# Reading a nanobody's interface with chorismate mutase

The starting design is a 117-residue nanobody that, as modelled, meets chorismate mutase from Thiotrichales with all three CDR loops and part of its framework.

Target sequence: MQRSIRGATTVDKDSKENVISATKELLQQIIKHNNVSPSDIVNIVFTATTDIKSEFPAVAARELGLVDVPLIDCQQMMRDGALEFCIRVMLTYNTDKTQTDIKHIYLRGAKVLRPDLLRK

Starting nanobody: EVQLVESGGGLVQPGGSLTLSCAASGFTYIIDLMAWYRQAPGKKRELVAYILDTGRTHYMKSVKGRFTISRDNAKNSVYLQMNSLRAEDTAVYYCAASDPVSFTLYWGQGTLVTVSS

This is the structural model for those sequences.
Amino acid sequence: MQRSIRGATTVDKDSKENVISATKELLQQIIKHNNVSPSDIVNIVFTATTDIKSEFPAVAARELGLVDVPLIDCQQMMRDGALEFCIRVMLTYNTDKTQTDIKHIYLRGAKVLRPDLLRK
Amino acid sequence: EVQLVESGGGLVQPGGSLTLSCAASGFTYIIDLMAWYRQAPGKKRELVAYILDTGRTHYMKSVKGRFTISRDNAKNSVYLQMNSLRAEDTAVYYCAASDPVSFTLYWGQGTLVTVSS
Repeated sequence: MQRSIRGATTVDKDSKENVISATKELLQQIIKHNNVSPSDIVNIVFTATTDIKSEFPAVAARELGLVDVPLIDCQQMMRDGALEFCIRVMLTYNTDKTQTDIKHIYLRGAKVLRPDLLRK
Repeated sequence: EVQLVESGGGLVQPGGSLTLSCAASGFTYIIDLMAWYRQAPGKKRELVAYILDTGRTHYMKSVKGRFTISRDNAKNSVYLQMNSLRAEDTAVYYCAASDPVSFTLYWGQGTLVTVSS
């Protein structure tokens, strides 16, 4: 059965080093807190806000050794008042976990996007 | 136990200023995020501004240039300086905070800001 894990983080400024480091941290936390085996990963979709231009977030996944996992980098749809310098992840993997067992990971400034804060 | 205590709300005329304060206690780890949210009657709660332990800030578009968020890490306190207040700034303002090991934001009880003549 497939489930998806959402994640998000921010960088303090747009640099190759910050983009790679923040994305690695985010992916490592996603994998750790959901007990993801790399061989179970189906794909990873990344988005970045338009103010991030220095590097693709997917480079971080390749540096973590996820070289056989399909990866795609997308531009995040911008909306007035949305977070700046934000990297988002959707990781899909094979698991027996239920939807509510999934632990979505929000780091740094992206903690304001947590699902409990987005409910009405 | 973690507690967030807001203060500084009140009634102010359009164009006026207020400073909101929030003191956090009971955190074992450094507070990596402190934020202000607001909720106007009949509307959803919305982020106003945040500040990270690194000093990085973010503001919603309608308050940028008028509001300033700051923090005092020694006191575990966050402040919101609100200038050039408008009627649309009327809301209950909530303090929020988190640490690196928590998956939950902690919330204050809110402080009311009313901007009217």

Numbering is sequential along each chain and follows no antibody scheme. The binder's Leu33, Tyr37, Leu47 and Tyr50 gather around the target's helical Val112, while its Asp32 forms a salt bridge with target Lys111. All structures and effects here come from computation, not from experiment. Each mutant is compared with the baseline, the best design up to that point.

## Serine in place of Arg56

What does a serine do at this CDR2 position?

The mutant is inferior by the score. Arginine lies against the target's Asp12 and Phe85 and hydrogen-bonds to the Asp12 backbone. Serine, probably too short to cover this patch, leaves the binder's placement uncertain.

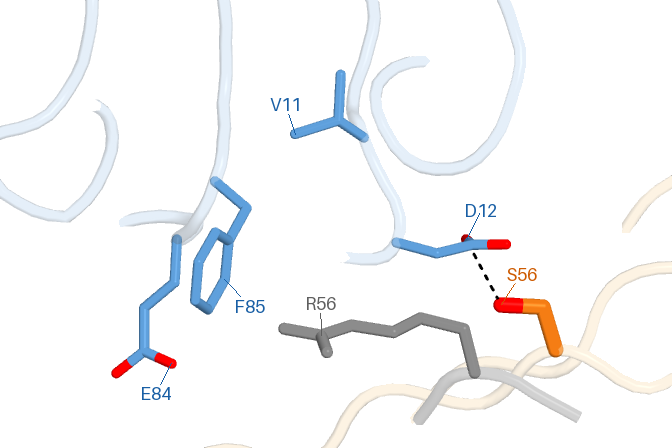
Serine (orange) in place of Arg56 (gray), with target Val11, Asp12, Glu84 and Phe85 (blue). Throughout, dashed lines are the polar contacts of just the one model drawn; a bond that most other predictions lack is treated as absent in the text.

## Arginine in place of Leu105

How does a positive charge fare here in CDR3?

It is predicted to be strongly deleterious. Leucine rests on the target's Leu117, whereas the mutant has no reliably modelled position. A charged group likely suits this nonpolar contact poorly.

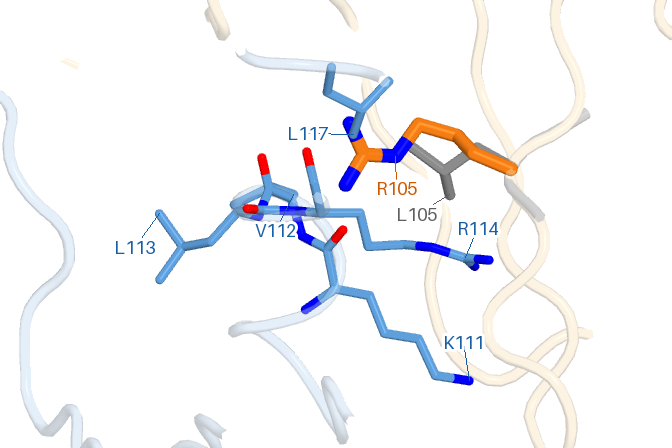
Arginine in place of Leu105, overlaid on the baseline pose, with target Lys111, Val112, Leu113, Arg114 and Leu117.

## Threonine in place of Ser98

What difference does an added methyl group make?

The modelled interaction gets much weaker. This CDR3 serine only grazes the target's Lys111, yet with threonine no dependable complex emerges. The branch may crowd the loop, though so light a contact cannot establish that.

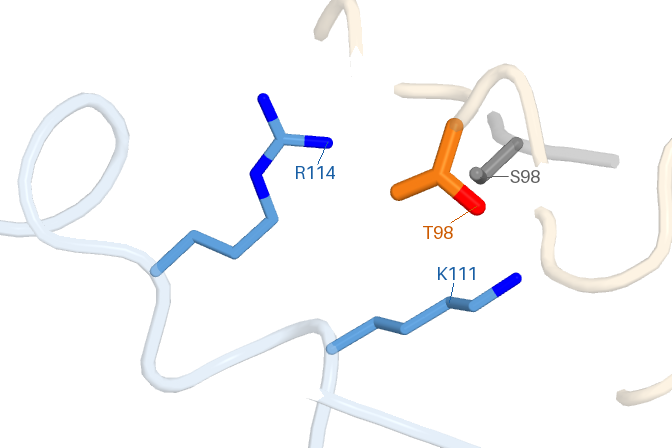
Threonine in place of Ser98, with target Lys111 and Arg114.

## Serine in place of Tyr50

What follows when this CDR2 ring gives way to a small side chain?

The mutation is computed to be highly unfavorable. Tyrosine spans the target's Leu83, Gly109 and Val112. Serine presumably leaves that largely nonpolar surface uncovered, and the binder can no longer be placed with confidence.

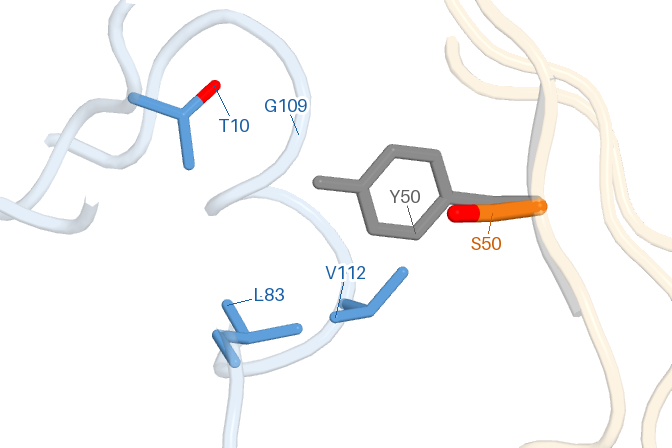
Serine in place of Tyr50, overlaid on the baseline pose, with target Thr10, Leu83, Gly109 and Val112.

## Glutamine in place of Ser102

How does CDR3 respond to a longer polar residue?

The mutant is far inferior by the score. Serine has no consistent partner on the target, so lost contacts do not explain why glutamine leaves the complex ill-defined.

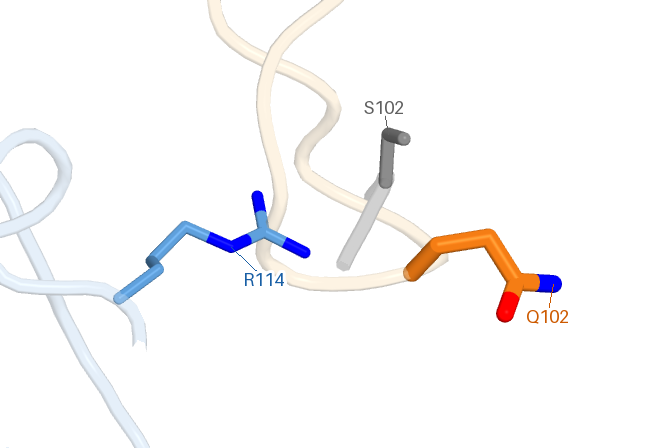
Glutamine in place of Ser102, overlaid on the baseline pose, with target Arg114.

## Valine in place of Pro100, glycine in place of Thr104

What do these two CDR3 mutations do together?

The pair is predicted to be beneficial, and both are carried forward. Valine brushes the target's Lys111 as proline does, while position 104 trades a glancing contact with target Arg114 for equally light ones with Leu117, Leu118 and Arg119.

The binder's Leu33 now meets target Lys111, its Ser102 gains a backbone hydrogen bond to that lysine, and its Tyr37 shifts its packing from target Val112 to Pro115. A more flexible loop may settle better, but neither mutation can be credited alone.

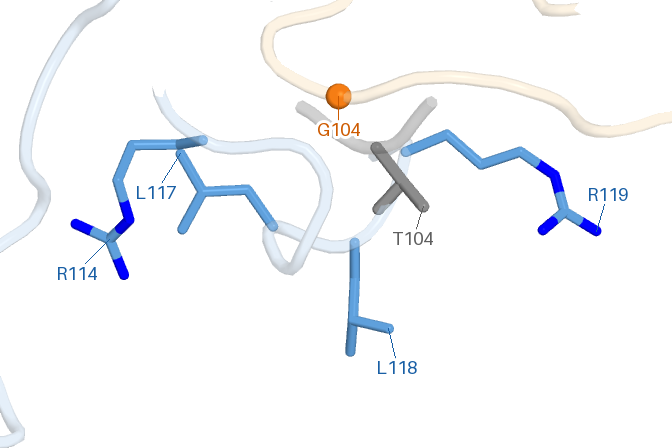
Glycine in place of Thr104, with target Arg114, Leu117, Leu118 and Arg119.

## Lysine in place of Thr54

How does a long, basic side chain fare at this CDR2 site?

The modelled interaction gets weaker. Threonine sits against the target's Asp12 and hydrogen-bonds to it, whereas lysine hardly reaches it despite the complementary charge. The binder's Leu52 also loses contact with target Arg108.

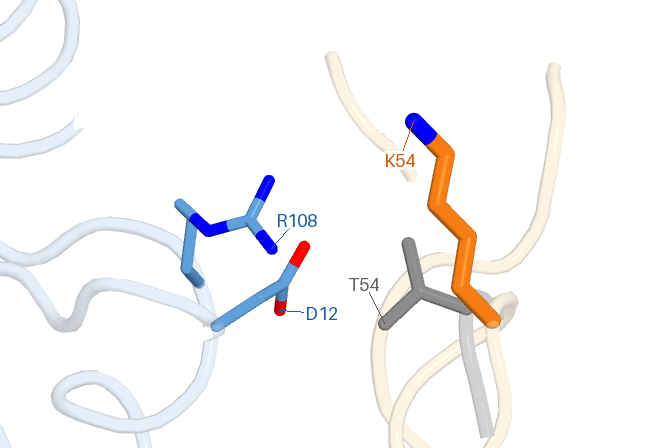
Lysine in place of Thr54, with target Asp12 and Arg108.

## Arginine in place of Val101

What happens when this nonpolar CDR3 residue becomes charged?

The mutant is superior by the score and becomes the baseline. Neither residue engages the target consistently, so the contacts leave the gain unexplained.

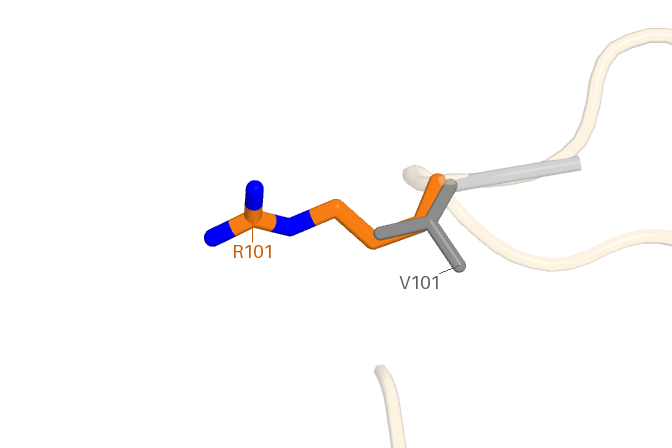
Arginine in place of Val101, with no target residue near enough to show.

## Serine in place of Arg101

And what about serine at the same position?

It is predicted to be neutral, and arginine stays. Serine also lacks a lasting target contact. The earlier gain may therefore reflect replacing valine with something polar, more than adding a charge.

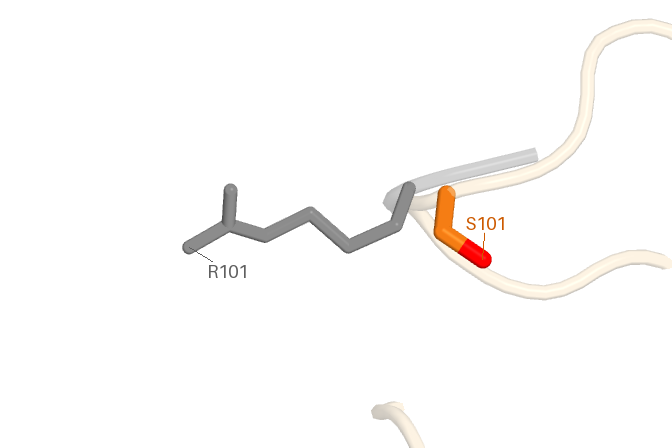
Serine in place of Arg101, with no target residue near enough to show.

## Tyrosine in place of Leu52, glutamate in place of Tyr106

What comes of changing CDR2 and CDR3 at once?

This pair is computed to be very unfavorable. Tyrosine keeps leucine's contact with the target's Arg108, and glutamate forms a salt bridge with target Arg119 where Tyr106 has no regular partner. However, the binder's Leu105 comes off target Pro115. A new salt bridge is no guarantee of improvement, and the two mutations' effects cannot be separated.

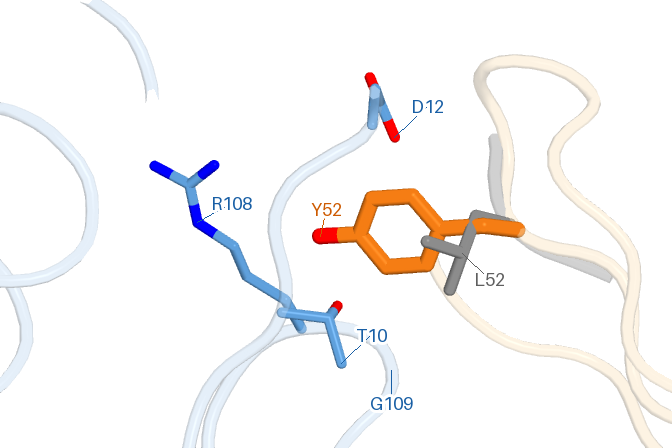
Tyrosine in place of Leu52, with target Thr10, Asp12, Arg108 and Gly109.

## Tryptophan in place of Ser102

What does a large aromatic residue do here?

It is predicted to be deleterious. Tryptophan preserves the backbone hydrogen bond to the target's Lys111 and adds contact with Arg119, but the binder's Tyr50 parts from target Leu83. Together with the glutamine result, this suggests that position 102 prefers a small residue.

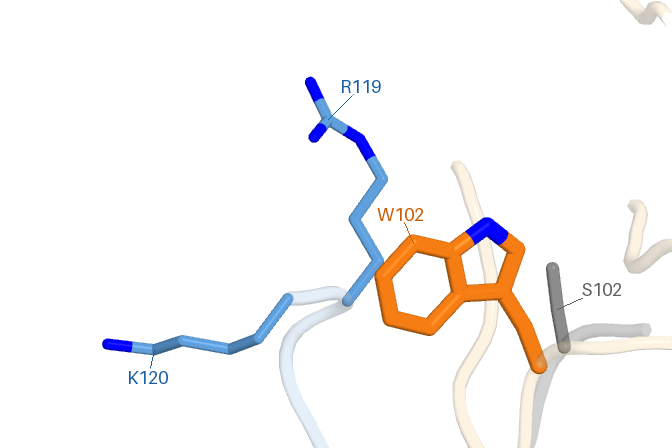
Tryptophan in place of Ser102, with target Arg119 and Lys120.

## Tyrosine in place of Arg56

How does a ring compare with arginine in CDR2?

The modelled interaction gets stronger, and tyrosine joins the baseline. It still lies against the target's Asp12, though without arginine's hydrogen bond or its contact with target Phe85. The binder also loses Thr54's packing against Asp12 and Lys61's salt bridge to target Asp80. The ring may cover Asp12 well, but these contacts alone do not account for the gain.

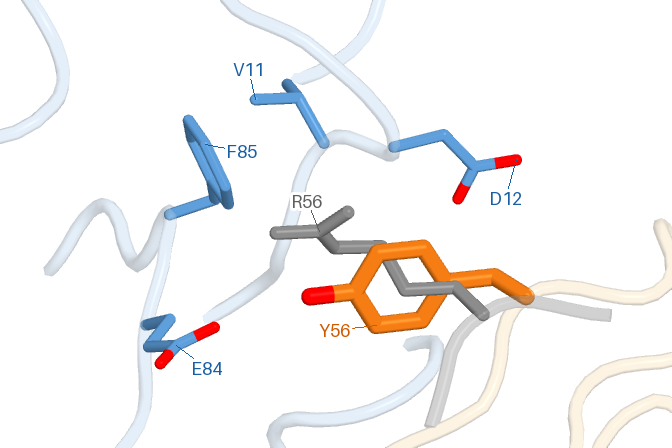
Tyrosine in place of Arg56, with target Val11, Asp12, Glu84 and Phe85.

## Valine in place of His58

What is the effect of a small, branched residue at this CDR2 position?

The mutant is markedly inferior by the score. Histidine skims the target's loop at Ala82, Leu83 and Glu84, while valine holds no contact, and the binder's Tyr37 separates from target Pro115. That distant loss hints at a shift in how the whole binder sits.

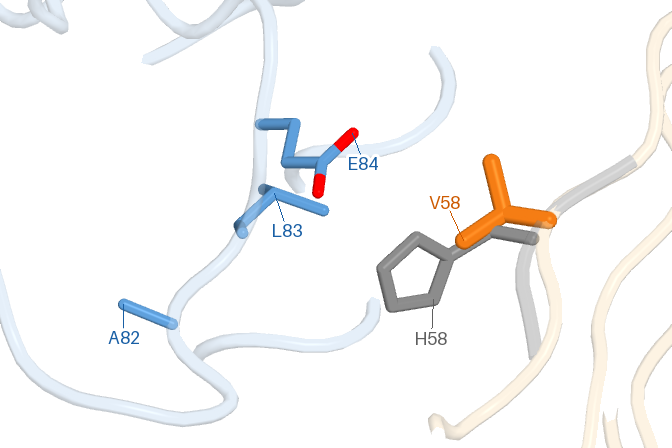
Valine in place of His58, with target Ala82, Leu83 and Glu84.

## Glutamine in place of Leu105

How does an uncharged polar residue fare here?

It is computed to be strongly unfavorable. In this baseline leucine leans on the target's Pro115, and glutamine yields no trustworthy arrangement. As with arginine, the likely cause is the loss of a hydrophobic contact.

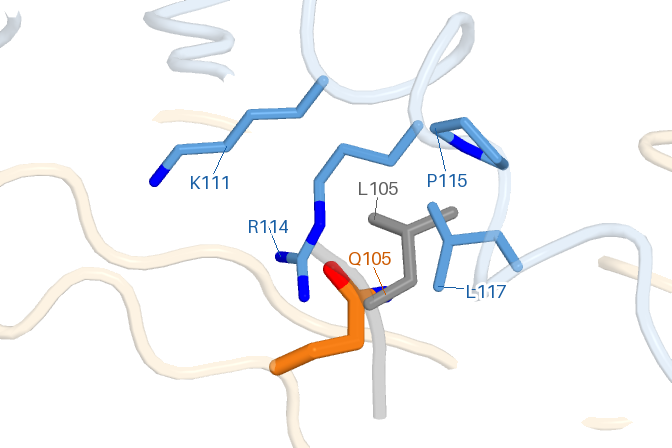
Glutamine in place of Leu105, with target Lys111, Arg114, Pro115 and Leu117.

## Tyrosine in place of Thr54

What if this hydroxyl is carried on a ring?

The modelled interaction gets far weaker. Tyrosine touches the target's Asp12 but lacks threonine's hydrogen bond. The binder's Leu52 leaves target Arg108 and its Leu33 moves from target Lys111 to Gly109, although its Lys61 regains the salt bridge to target Asp80. Like lysine, tyrosine may be too large here.

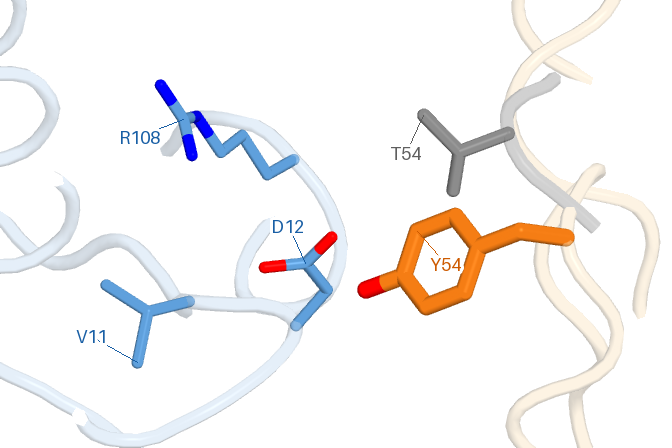
Tyrosine in place of Thr54, with target Val11, Asp12 and Arg108.

## Lysine in place of Tyr56, tryptophan in place of Ser102

What does this combination do?

It is predicted to be deleterious. Lysine keeps contact with the target's Asp12 and adds a hydrogen bond to its backbone, while tryptophan retains the bond to target Lys111 and reaches Arg119. The binder's Thr54 and Tyr106 gain packing against Asp12 and Arg119 respectively, but its Leu105 loses target Pro115. Tryptophan alone is unfavorable on an earlier baseline, so lysine's own effect remains unclear.

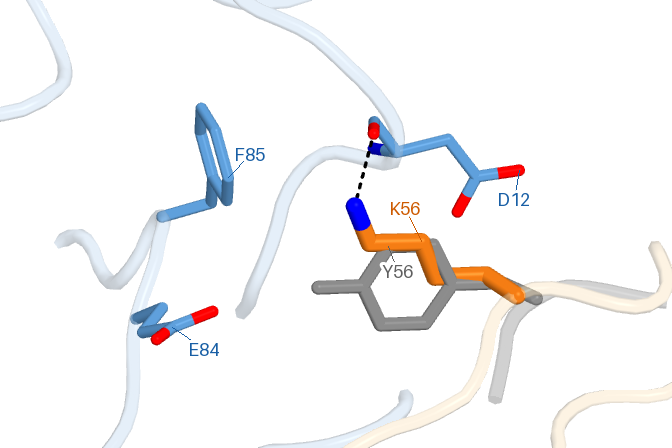
Lysine in place of Tyr56, with target Asp12, Glu84 and Phe85.

## The resulting design and the target's preferences

The best design has tyrosine in place of Arg56, valine in place of Pro100, arginine in place of Val101 and glycine in place of Thr104. It is far superior to the start by the score, and its interface is predicted with moderate confidence.

Final nanobody: EVQLVESGGGLVQPGGSLTLSCAASGFTYIIDLMAWYRQAPGKKRELVAYILDTGYTHYMKSVKGRFTISRDNAKNSVYLQMNSLRAEDTAVYYCAASDVRSFGLYWGQGTLVTVSS

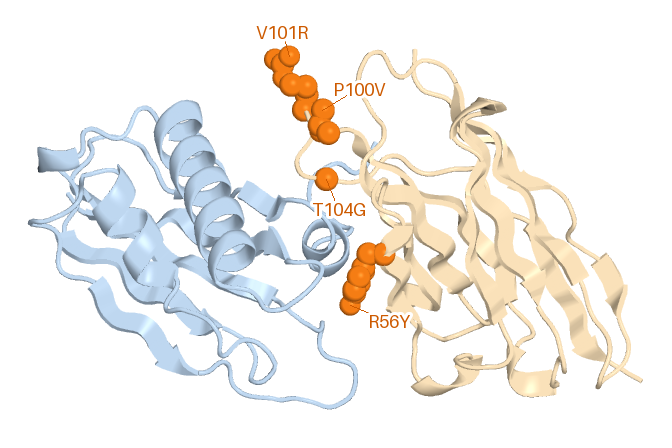
The final complex, with the target pale blue, the binder pale orange and side chains that differ from the start as orange spheres.

The predictions favor a binder built around the target's Lys111, Val112 and Pro115. Binder Asp32 pairs with the lysine, supported by hydrogen bonds from Ser98 and backbone bonds at Asp99 and Ser102. Nonpolar and aromatic binder residues cover the rest: Leu33, Leu47 and Tyr50 on Val112; Tyr37, Leu105 and Trp107 on Pro115; and Phe103 on target His33, Ile105 and Leu107.

In CDR2, they favor a short hydrogen-bonding threonine at 54 and tyrosine at 56, both facing target Asp12, with histidine kept at 58. In CDR3, they favor serines at 98 and 102, a polar residue at 101, and Val100 together with Gly104. They disfavor serine at 50 or 56, valine at 58, larger side chains at 54, 98 or 102, and polar or charged residues at 105.